# Mutations in a nanobody directed at a Methylobacterium DUF6894 protein

The target, a DUF6894 family protein from an unclassified Methylobacterium, has the sequence: MPRFHFNVYDGRTTIDQVGTDLNNLNEAKLEAIWLAGRMISENFEHICSCAEWRLEVADDQGLVMIRLDFSVVMSPVRPVSEKSRIDQS

The starting binder is the nanobody: QVQLQESGGGLVQAGGSLRLSCTTSGLSPKTRAMSWFRQAPGEEREFVGAILLTWDFPDYADSVKGRFTISRDNAKNTFYLQMNSLKTEDTAVYYCAAFEGLSPWTPGNAAYWGQGTQVTVSS

Predicted complex (target, then binder):
């Protein structure tokens, strides 16, 4: 049974030294998505202040098999309906 | 042998506080999470909260979020459930459980269970 390590980068680096035995990479993907969803929803203030959040799923050899990225990007411009901004660009 | 022992249960008035302890021994190095569940008479065992050990990440059921806090003391091999602003609906037997997977909210996935401790909240 392959083992997968779920490493989290949220301004800190947390390496999963123990790992979890899963049947295949698809199960690892589903676990990664679920884990990321719980972490993001429970830490939304920290996530909003963190420039980058990612989770990497690695095998026992350290090869990254899956990468999840989460970010919040604010538009640098106002909506088109506000003509004063459009006229200046 | 893996052993989980809850303590700290008792009778408390609504609005009060109580701290439960789960003392562990012999936990597998494969242990990924520690959880608290509760069961009222005639009901199914309900997830209360968990801590994912590698990431020191607590997660809570919506019904207790903001009122309950999970913490741990690794030197004492003990996990805590601090329960504040208790309601009569919190009356139940509380169990700690150890998980070797990353889905600690499903009772059927627990590797080990404690015996439980009774919490009774009177109005």
């Amino acid at each position: 049974m392959p083992r997968f390590h779920f490493n989290v980068y949220d301004g800190r680096t947390t390496i999963d030294q123990v790992g979890t035995d899963l049947n295949n990479l698809n199960e690892a993907k589903l676990e990664a998505i679920w884990l990321a969803g719980r972490m993001i929803s429970e830490n939304f203030e920290h996530i909003c202040s963190c420039a980058e959040w990612r989770l990497e799923v690695a095998d026992d050899q350290g090869l990254v098999m899956i990468r999840l990225d989460f970010s919040v990007v604010m538009s640098p411009v106002r909506p088109v309906s506000e003509k004063s901004r459009i006229d200046q660009s | 042998q893996v052993q989980l022992q809850e303590s700290g249960g008792g009778l408390v008035q609504a609005g009060g506080s109580l701290r439960l302890s789960c003392t562990t021994s012999g936990l597998s190095p494969k242990t990924r999470a520690m959880s608290w569940f509760r069961q009222a008479p005639g009901e199914e065992r309900e997830f209360v909260g968990a801590i994912l050990l590698t990431w020191d990440f607590p997660d809570y059921a919506d019904s207790v979020k903001g009122r309950f806090t999970i913490s741990r003391d690794n030197a004492k091999n003990t996990f805590y459930l601090q329960m504040n602003s208790l309601k009569t609906e919190d009356t139940a037997v509380y169990y700690c459980a150890a998980f070797e997977g990353l889905s600690p909210w499903t009772p059927g996935n627990a590797a080990y269970w404690g015996q439980g401790t009774q919490v009774t909240v009177s109005s």

The site comprises a helical stretch of the target from Glu27 to Glu42, the strand residues Phe6 and Val8, and a loop from Thr14 to Leu22. At the outset, binder Arg32 in CDR1 meets the loop, Trp55 in CDR2 lies between strand and helix, and Leu102 and Trp105 in CDR3 touch target Phe6 and Trp34, respectively. Numbering is sequential along each chain and follows no antibody scheme.

Each candidate is made from the incumbent, the best design so far, and compared with it. All structures and binding effects, however plausible, are computed and not measured.

## W55H, F57M, D59Y and L102S

Together, W55H, F57M, D59Y and L102S give a far poorer predicted binder. They remove aromatic rings that rest on target Met39, a salt bridge to target Arg38 and the leucine against target Phe6. The candidate cannot be placed reliably, and no single mutation can be blamed.

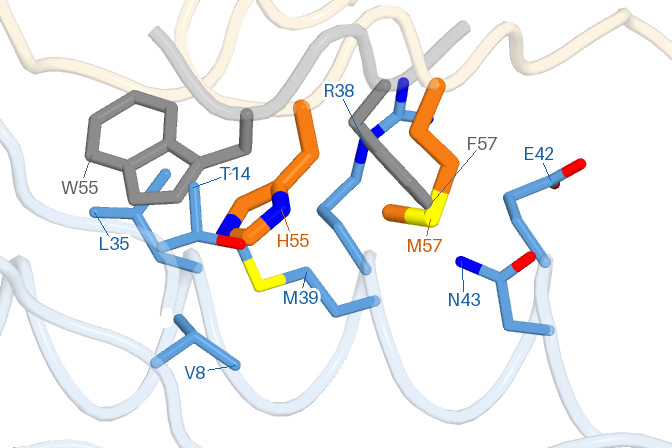
W55H and F57M near target Val8, Leu35 and Met39, with old side chains gray, new ones orange and target residues blue. Dashes in these pictures mark polar contacts in a single prediction; the text counts only contacts that most of the models share.

## L102Y

L102Y alone also makes a far poorer predicted binder, with no dependable binding mode. The original leucine lies against target Phe6, in a space that may be unable to take a larger, more polar ring.

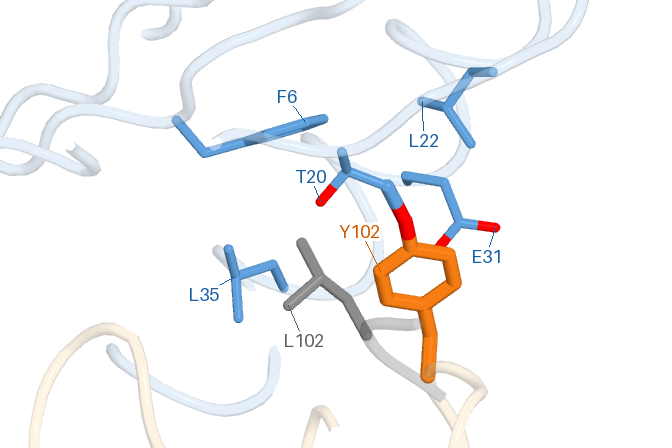
L102Y beside target Phe6, Leu22 and Glu31.

## G101K

The G101K candidate is a better predicted binder and becomes the incumbent. Glycine has no lasting contact, whereas lysine lies along target Thr20 and Leu22. Nearby, the backbone of binder Leu102 gains a hydrogen bond to target Glu31, and binder Ser103 meets target Trp34. The long side chain may help seat CDR3 as a whole.

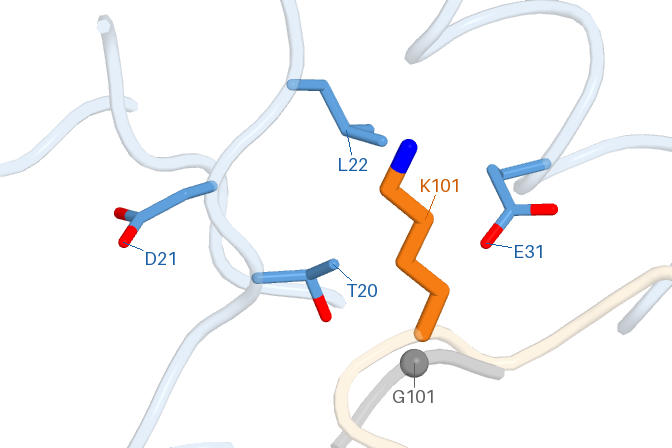
G101K with target Thr20, Asp21, Leu22 and Glu31.

## W105D

With W105D, the candidate is a comparable predicted binder, and the incumbent stays. Aspartate only grazes target Trp34, on which the tryptophan rests, but binder Pro104 now contacts that ring and may compensate.

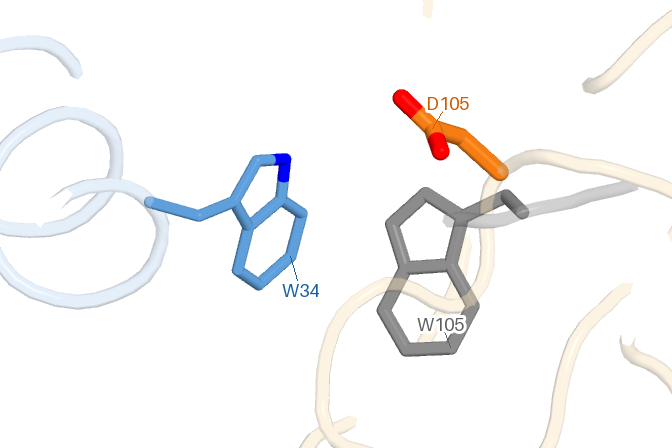
W105D beside target Trp34.

## L52S, W55F, D59L and S103F

Combining L52S, W55F, D59L and S103F yields a much poorer predicted binder. In the incumbent, binder Trp55, Asp59 and Ser103 make polar links to the target's Phe6 backbone, Arg38 and Glu31, respectively. Their replacements have no polar groups, although the new contacts are too uncertain to interpret.

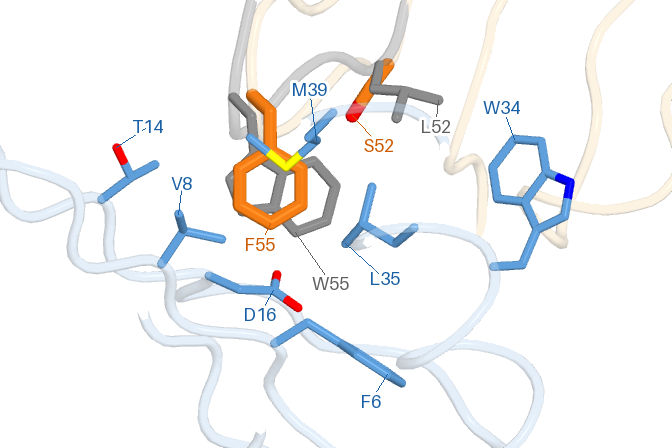
W55F and L52S among target Phe6, Trp34, Leu35 and Met39.

## L52M, F57L, D59M and K101V

The candidate bearing L52M, F57L, D59M and K101V is a poorer predicted binder. Binder Leu57 keeps only Met39 of the target patch that phenylalanine covers, and Met59 touches target Arg38 without the salt bridge. Neither Met52 nor Val101 of the binder engages steadily. Any of these losses could contribute.

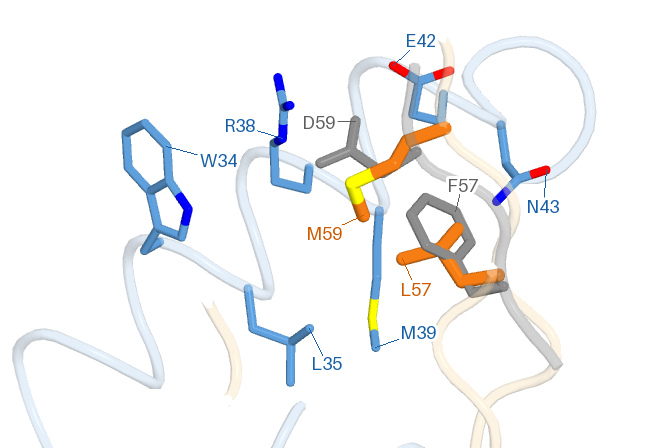
F57L and D59M near target Arg38, Met39 and Glu42.

## W55M

W55M on its own produces a far poorer predicted binder. Methionine still reaches target Val8, Leu35 and Met39, but loses Phe6, Thr14 and Asp16, along with the hydrogen bond to the Phe6 backbone. Binder Arg32 also trades its salt bridge with target Asp16 for one with Glu31. Hydrophobicity alone seems insufficient to replace the broad indole ring and its NH donor.

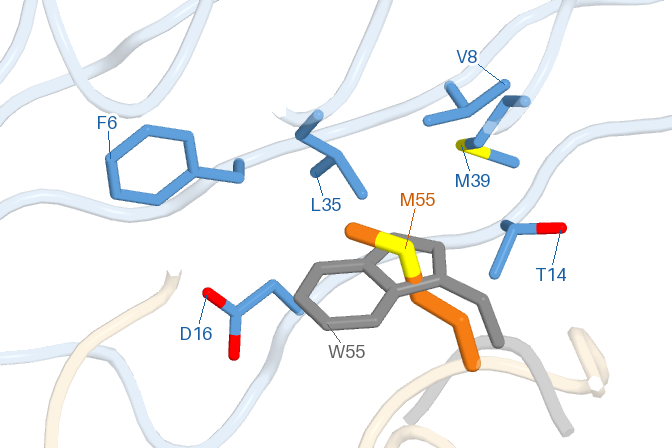
W55M among target Phe6, Val8, Leu35 and Met39.

## F57W

The F57W candidate is a poorer predicted binder. Phenylalanine spans target Arg38, Met39, Glu42 and Asn43, while tryptophan retains only Met39. The bigger ring apparently fits the end of the helix less well.

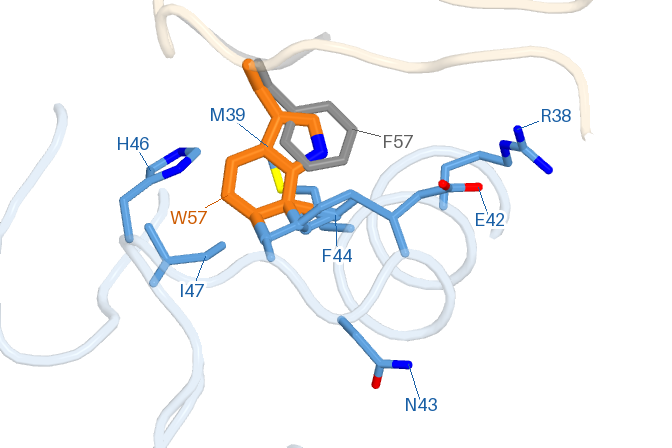
F57W near target Arg38, Met39, Glu42 and Asn43.

## R32D

The charge reversal R32D gives a poorer predicted binder. Arginine pairs with target Asp16, lies over Val18 and Gly19, and hydrogen-bonds to Thr20 and the Gly19 backbone. Aspartate merely brushes target Thr20, and is probably both too short and unsuitably charged for this acidic loop. The hydrogen bonds from CDR3 to target Glu31 also disappear.

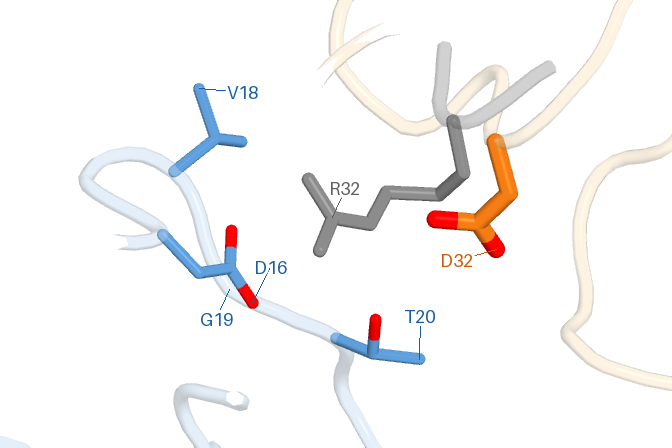
R32D facing target Asp16, Val18, Gly19 and Thr20.

## P29T, W55F, F57E and W105F

A far poorer predicted binder results from P29T, W55F, F57E and W105F. Binder Phe55 stays against target Phe6 but cannot donate a hydrogen bond, and it loses target Asp16 and Met39. Binder Glu57 bonds to target Asn43 while giving up Arg38 and Glu42, and binder Phe105 leaves target Trp34. Given W55M, position 55 is a likely contributor, though it is not isolated here.

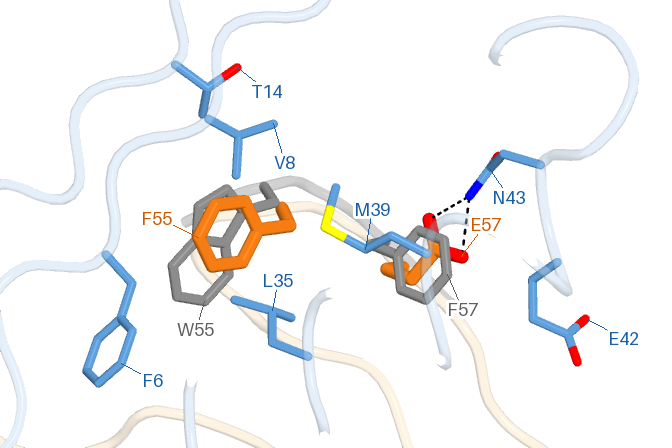
W55F and F57E with target Phe6, Val8, Met39 and Asn43.

## T54A, E100S, L102K and S103L

With T54A, E100S, L102K and S103L, the candidate is a much poorer predicted binder and has no trustworthy placement. One possible cost is a charged lysine where binder Leu102 meets the rings of target Phe6 and Trp34.

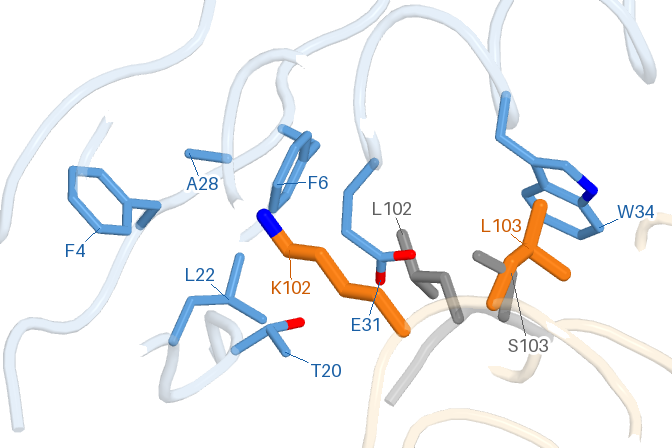
L102K and S103L, superimposed on the incumbent's pose, near target Phe6, Glu31 and Trp34.

## S103L

Taken alone, S103L makes neither a better nor a poorer predicted binder and is not kept. Leucine exchanges the serine's hydrogen bond to target Glu31 for close contact with that residue, and still touches target Trp34. By itself, it therefore does not account for the preceding result.

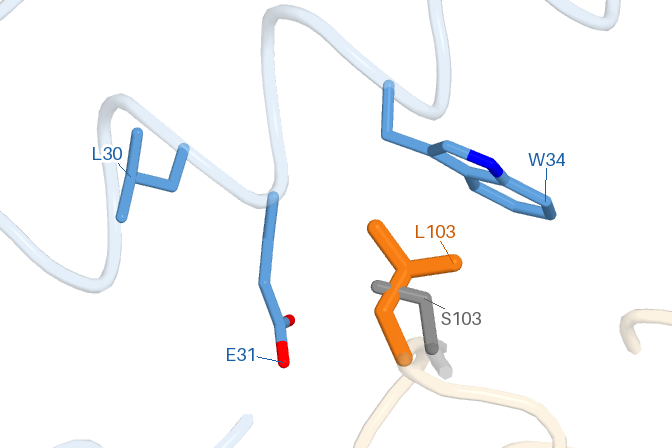
S103L beside target Leu30, Glu31 and Trp34.

## R32L, T54H, D59Q and W105L

The set R32L, T54H, D59Q and W105L gives a far poorer predicted binder. Binder His54 and Gln59 hydrogen-bond to target Asp16 and Arg38, but the salt bridges to both are gone. Binder Leu32 reaches only target Thr20, and binder Trp55 loses target Val8 and Asp16. The new neutral contacts apparently cannot offset these losses.

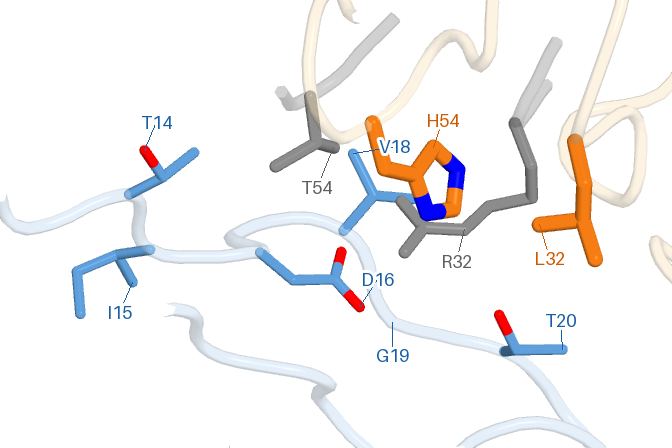
T54H and R32L along target Asp16, Val18, Gly19 and Thr20.

## P29A, P58T, P104V and W105D

The candidate with P29A, P58T, P104V and W105D is a better predicted binder, and these mutations join G101K in the incumbent. Binder Val104 rests on target Trp34, where proline has no steady contact, and Asp105 keeps the binder's existing contact with that ring. Binder Lys101 gains a salt bridge to target Glu27, while Ala29 and Thr58 of the binder hardly reach the target. The gain plausibly arises in CDR3, but W105D alone changes little and the other mutations are not separated.

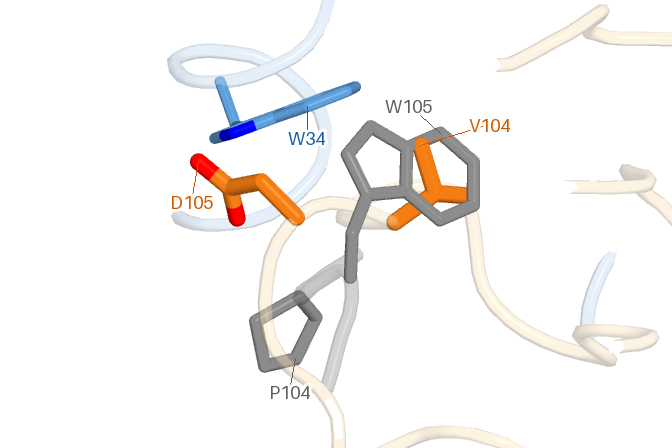
W105D and P104V beside target Trp34.

## A29M, R32I, L102W and S103D

Adding A29M, R32I, L102W and S103D makes a far poorer predicted binder, whose orientation is unresolved. Possible causes include losing the arginine that pairs with target Asp16, crowding target Phe6, and placing an acid beside target Glu31.

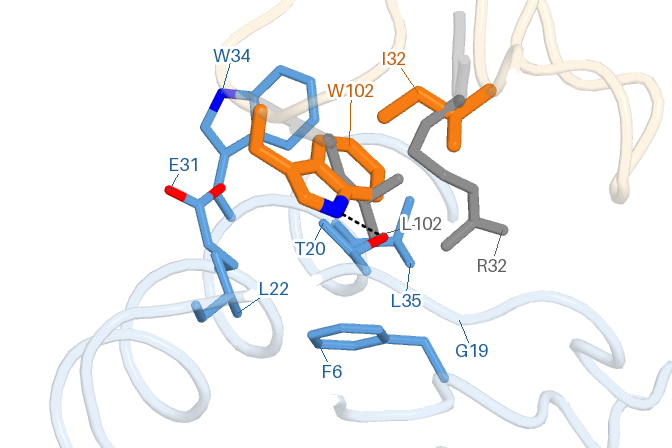
L102W and R32I near target Phe6, Thr20 and Glu31.

## T54K

T54K yields a poorer predicted binder. Lysine keeps the threonine's contact with target Asp16, adds Thr14, and hydrogen-bonds to target Gln17 and the Ile15 backbone. Binder Arg32 loses target Val18, but the contacts do not clearly explain the decline.

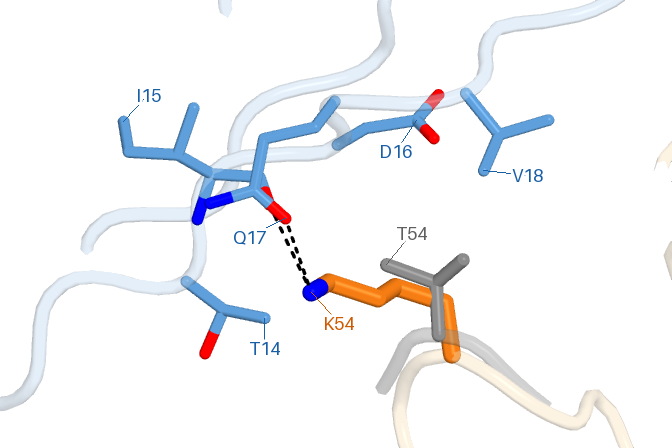
T54K along target Thr14, Ile15, Asp16 and Gln17.

## W55H

The W55H candidate is a far poorer predicted binder. Histidine preserves the hydrogen bond to the target's Phe6 backbone and still touches Asp16 and Leu35, but no longer fits against Phe6, Val8, Thr14 or Met39. The bond alone thus appears insufficient, and tryptophan's large surface seems to matter.

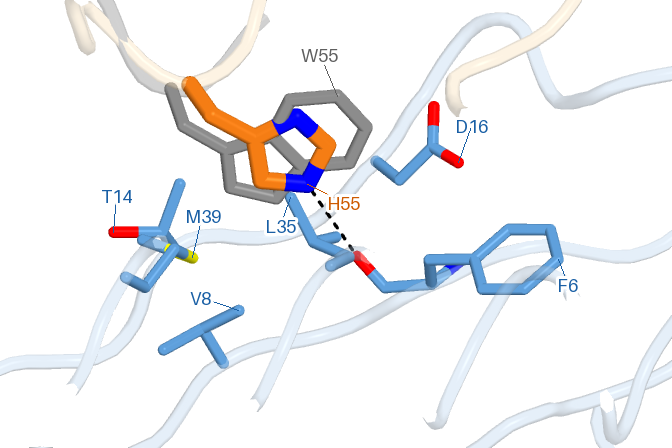
W55H among target Phe6, Val8, Asp16 and Leu35.

## S103H

S103H leaves a roughly equivalent predicted binder and is not carried forward. The side-chain hydrogen bond shifts from target Glu31 to Trp34, while the backbone bond to Glu31 survives. As with S103L, the serine hydroxyl looks dispensable.

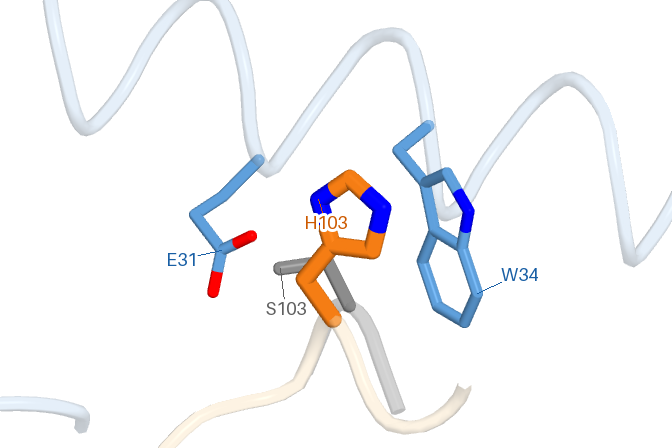
S103H with target Glu31 and Trp34.

## L53P

The L53P candidate is a better predicted binder and becomes the incumbent. Neither leucine nor proline touches the target steadily, although binder Asp105 gains a hydrogen bond to target Trp34. The effect is presumably indirect: proline restricts the backbone and may steady the loop that carries binder Trp55.

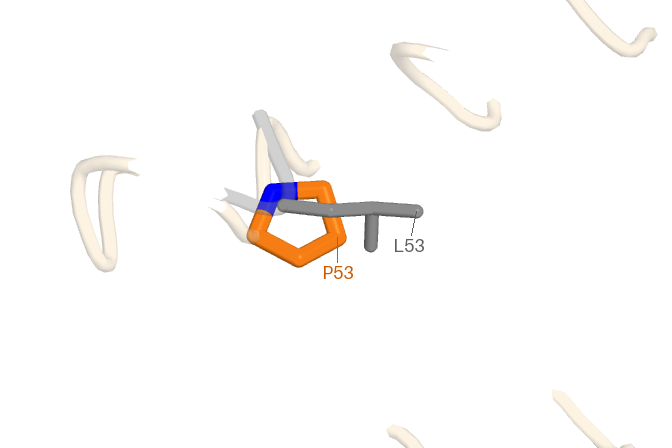
L53P, with no target residue near enough to be drawn.

## The resulting design

The best design overall carries P29A, L53P, P58T, G101K, P104V and W105D. It is a far better predicted binder than the starting nanobody, and its interface is modelled with confidence.

Its sequence is: QVQLQESGGGLVQAGGSLRLSCTTSGLSAKTRAMSWFRQAPGEEREFVGAILPTWDFTDYADSVKGRFTISRDNAKNTFYLQMNSLKTEDTAVYYCAAFEKLSVDTPGNAAYWGQGTQVTVSS

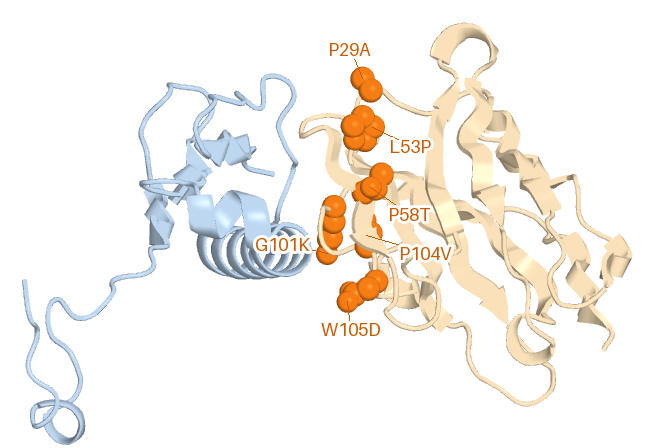
The final complex, with the target pale blue, the binder pale orange and the side chains that differ from the start as orange spheres.

## What the target wants from a binder

The predictions favor tryptophan at binder position 55, where it both fills the space between strand and helix and bonds to the target's Phe6 backbone. They also favor binder Leu102 against target Phe6, Arg32 along the target's Asp16 loop, Phe57 over target Arg38 to Glu42, and threonine over lysine at position 54. Salt bridges from binder Asp59 and Lys65 to target Arg38 and Glu42 persist, though neither is tested alone.

Predicted gains come around this core: a lysine at binder position 101 reaching target Leu22 and Glu27, a proline at 53, and a group of mutations that sets Val104 and Asp105 against target Trp34. Binder position 103 tolerates leucine or histidine. The changes to avoid are a smaller side chain at 55, a bulkier ring at 57 or 102, and an acid at 32.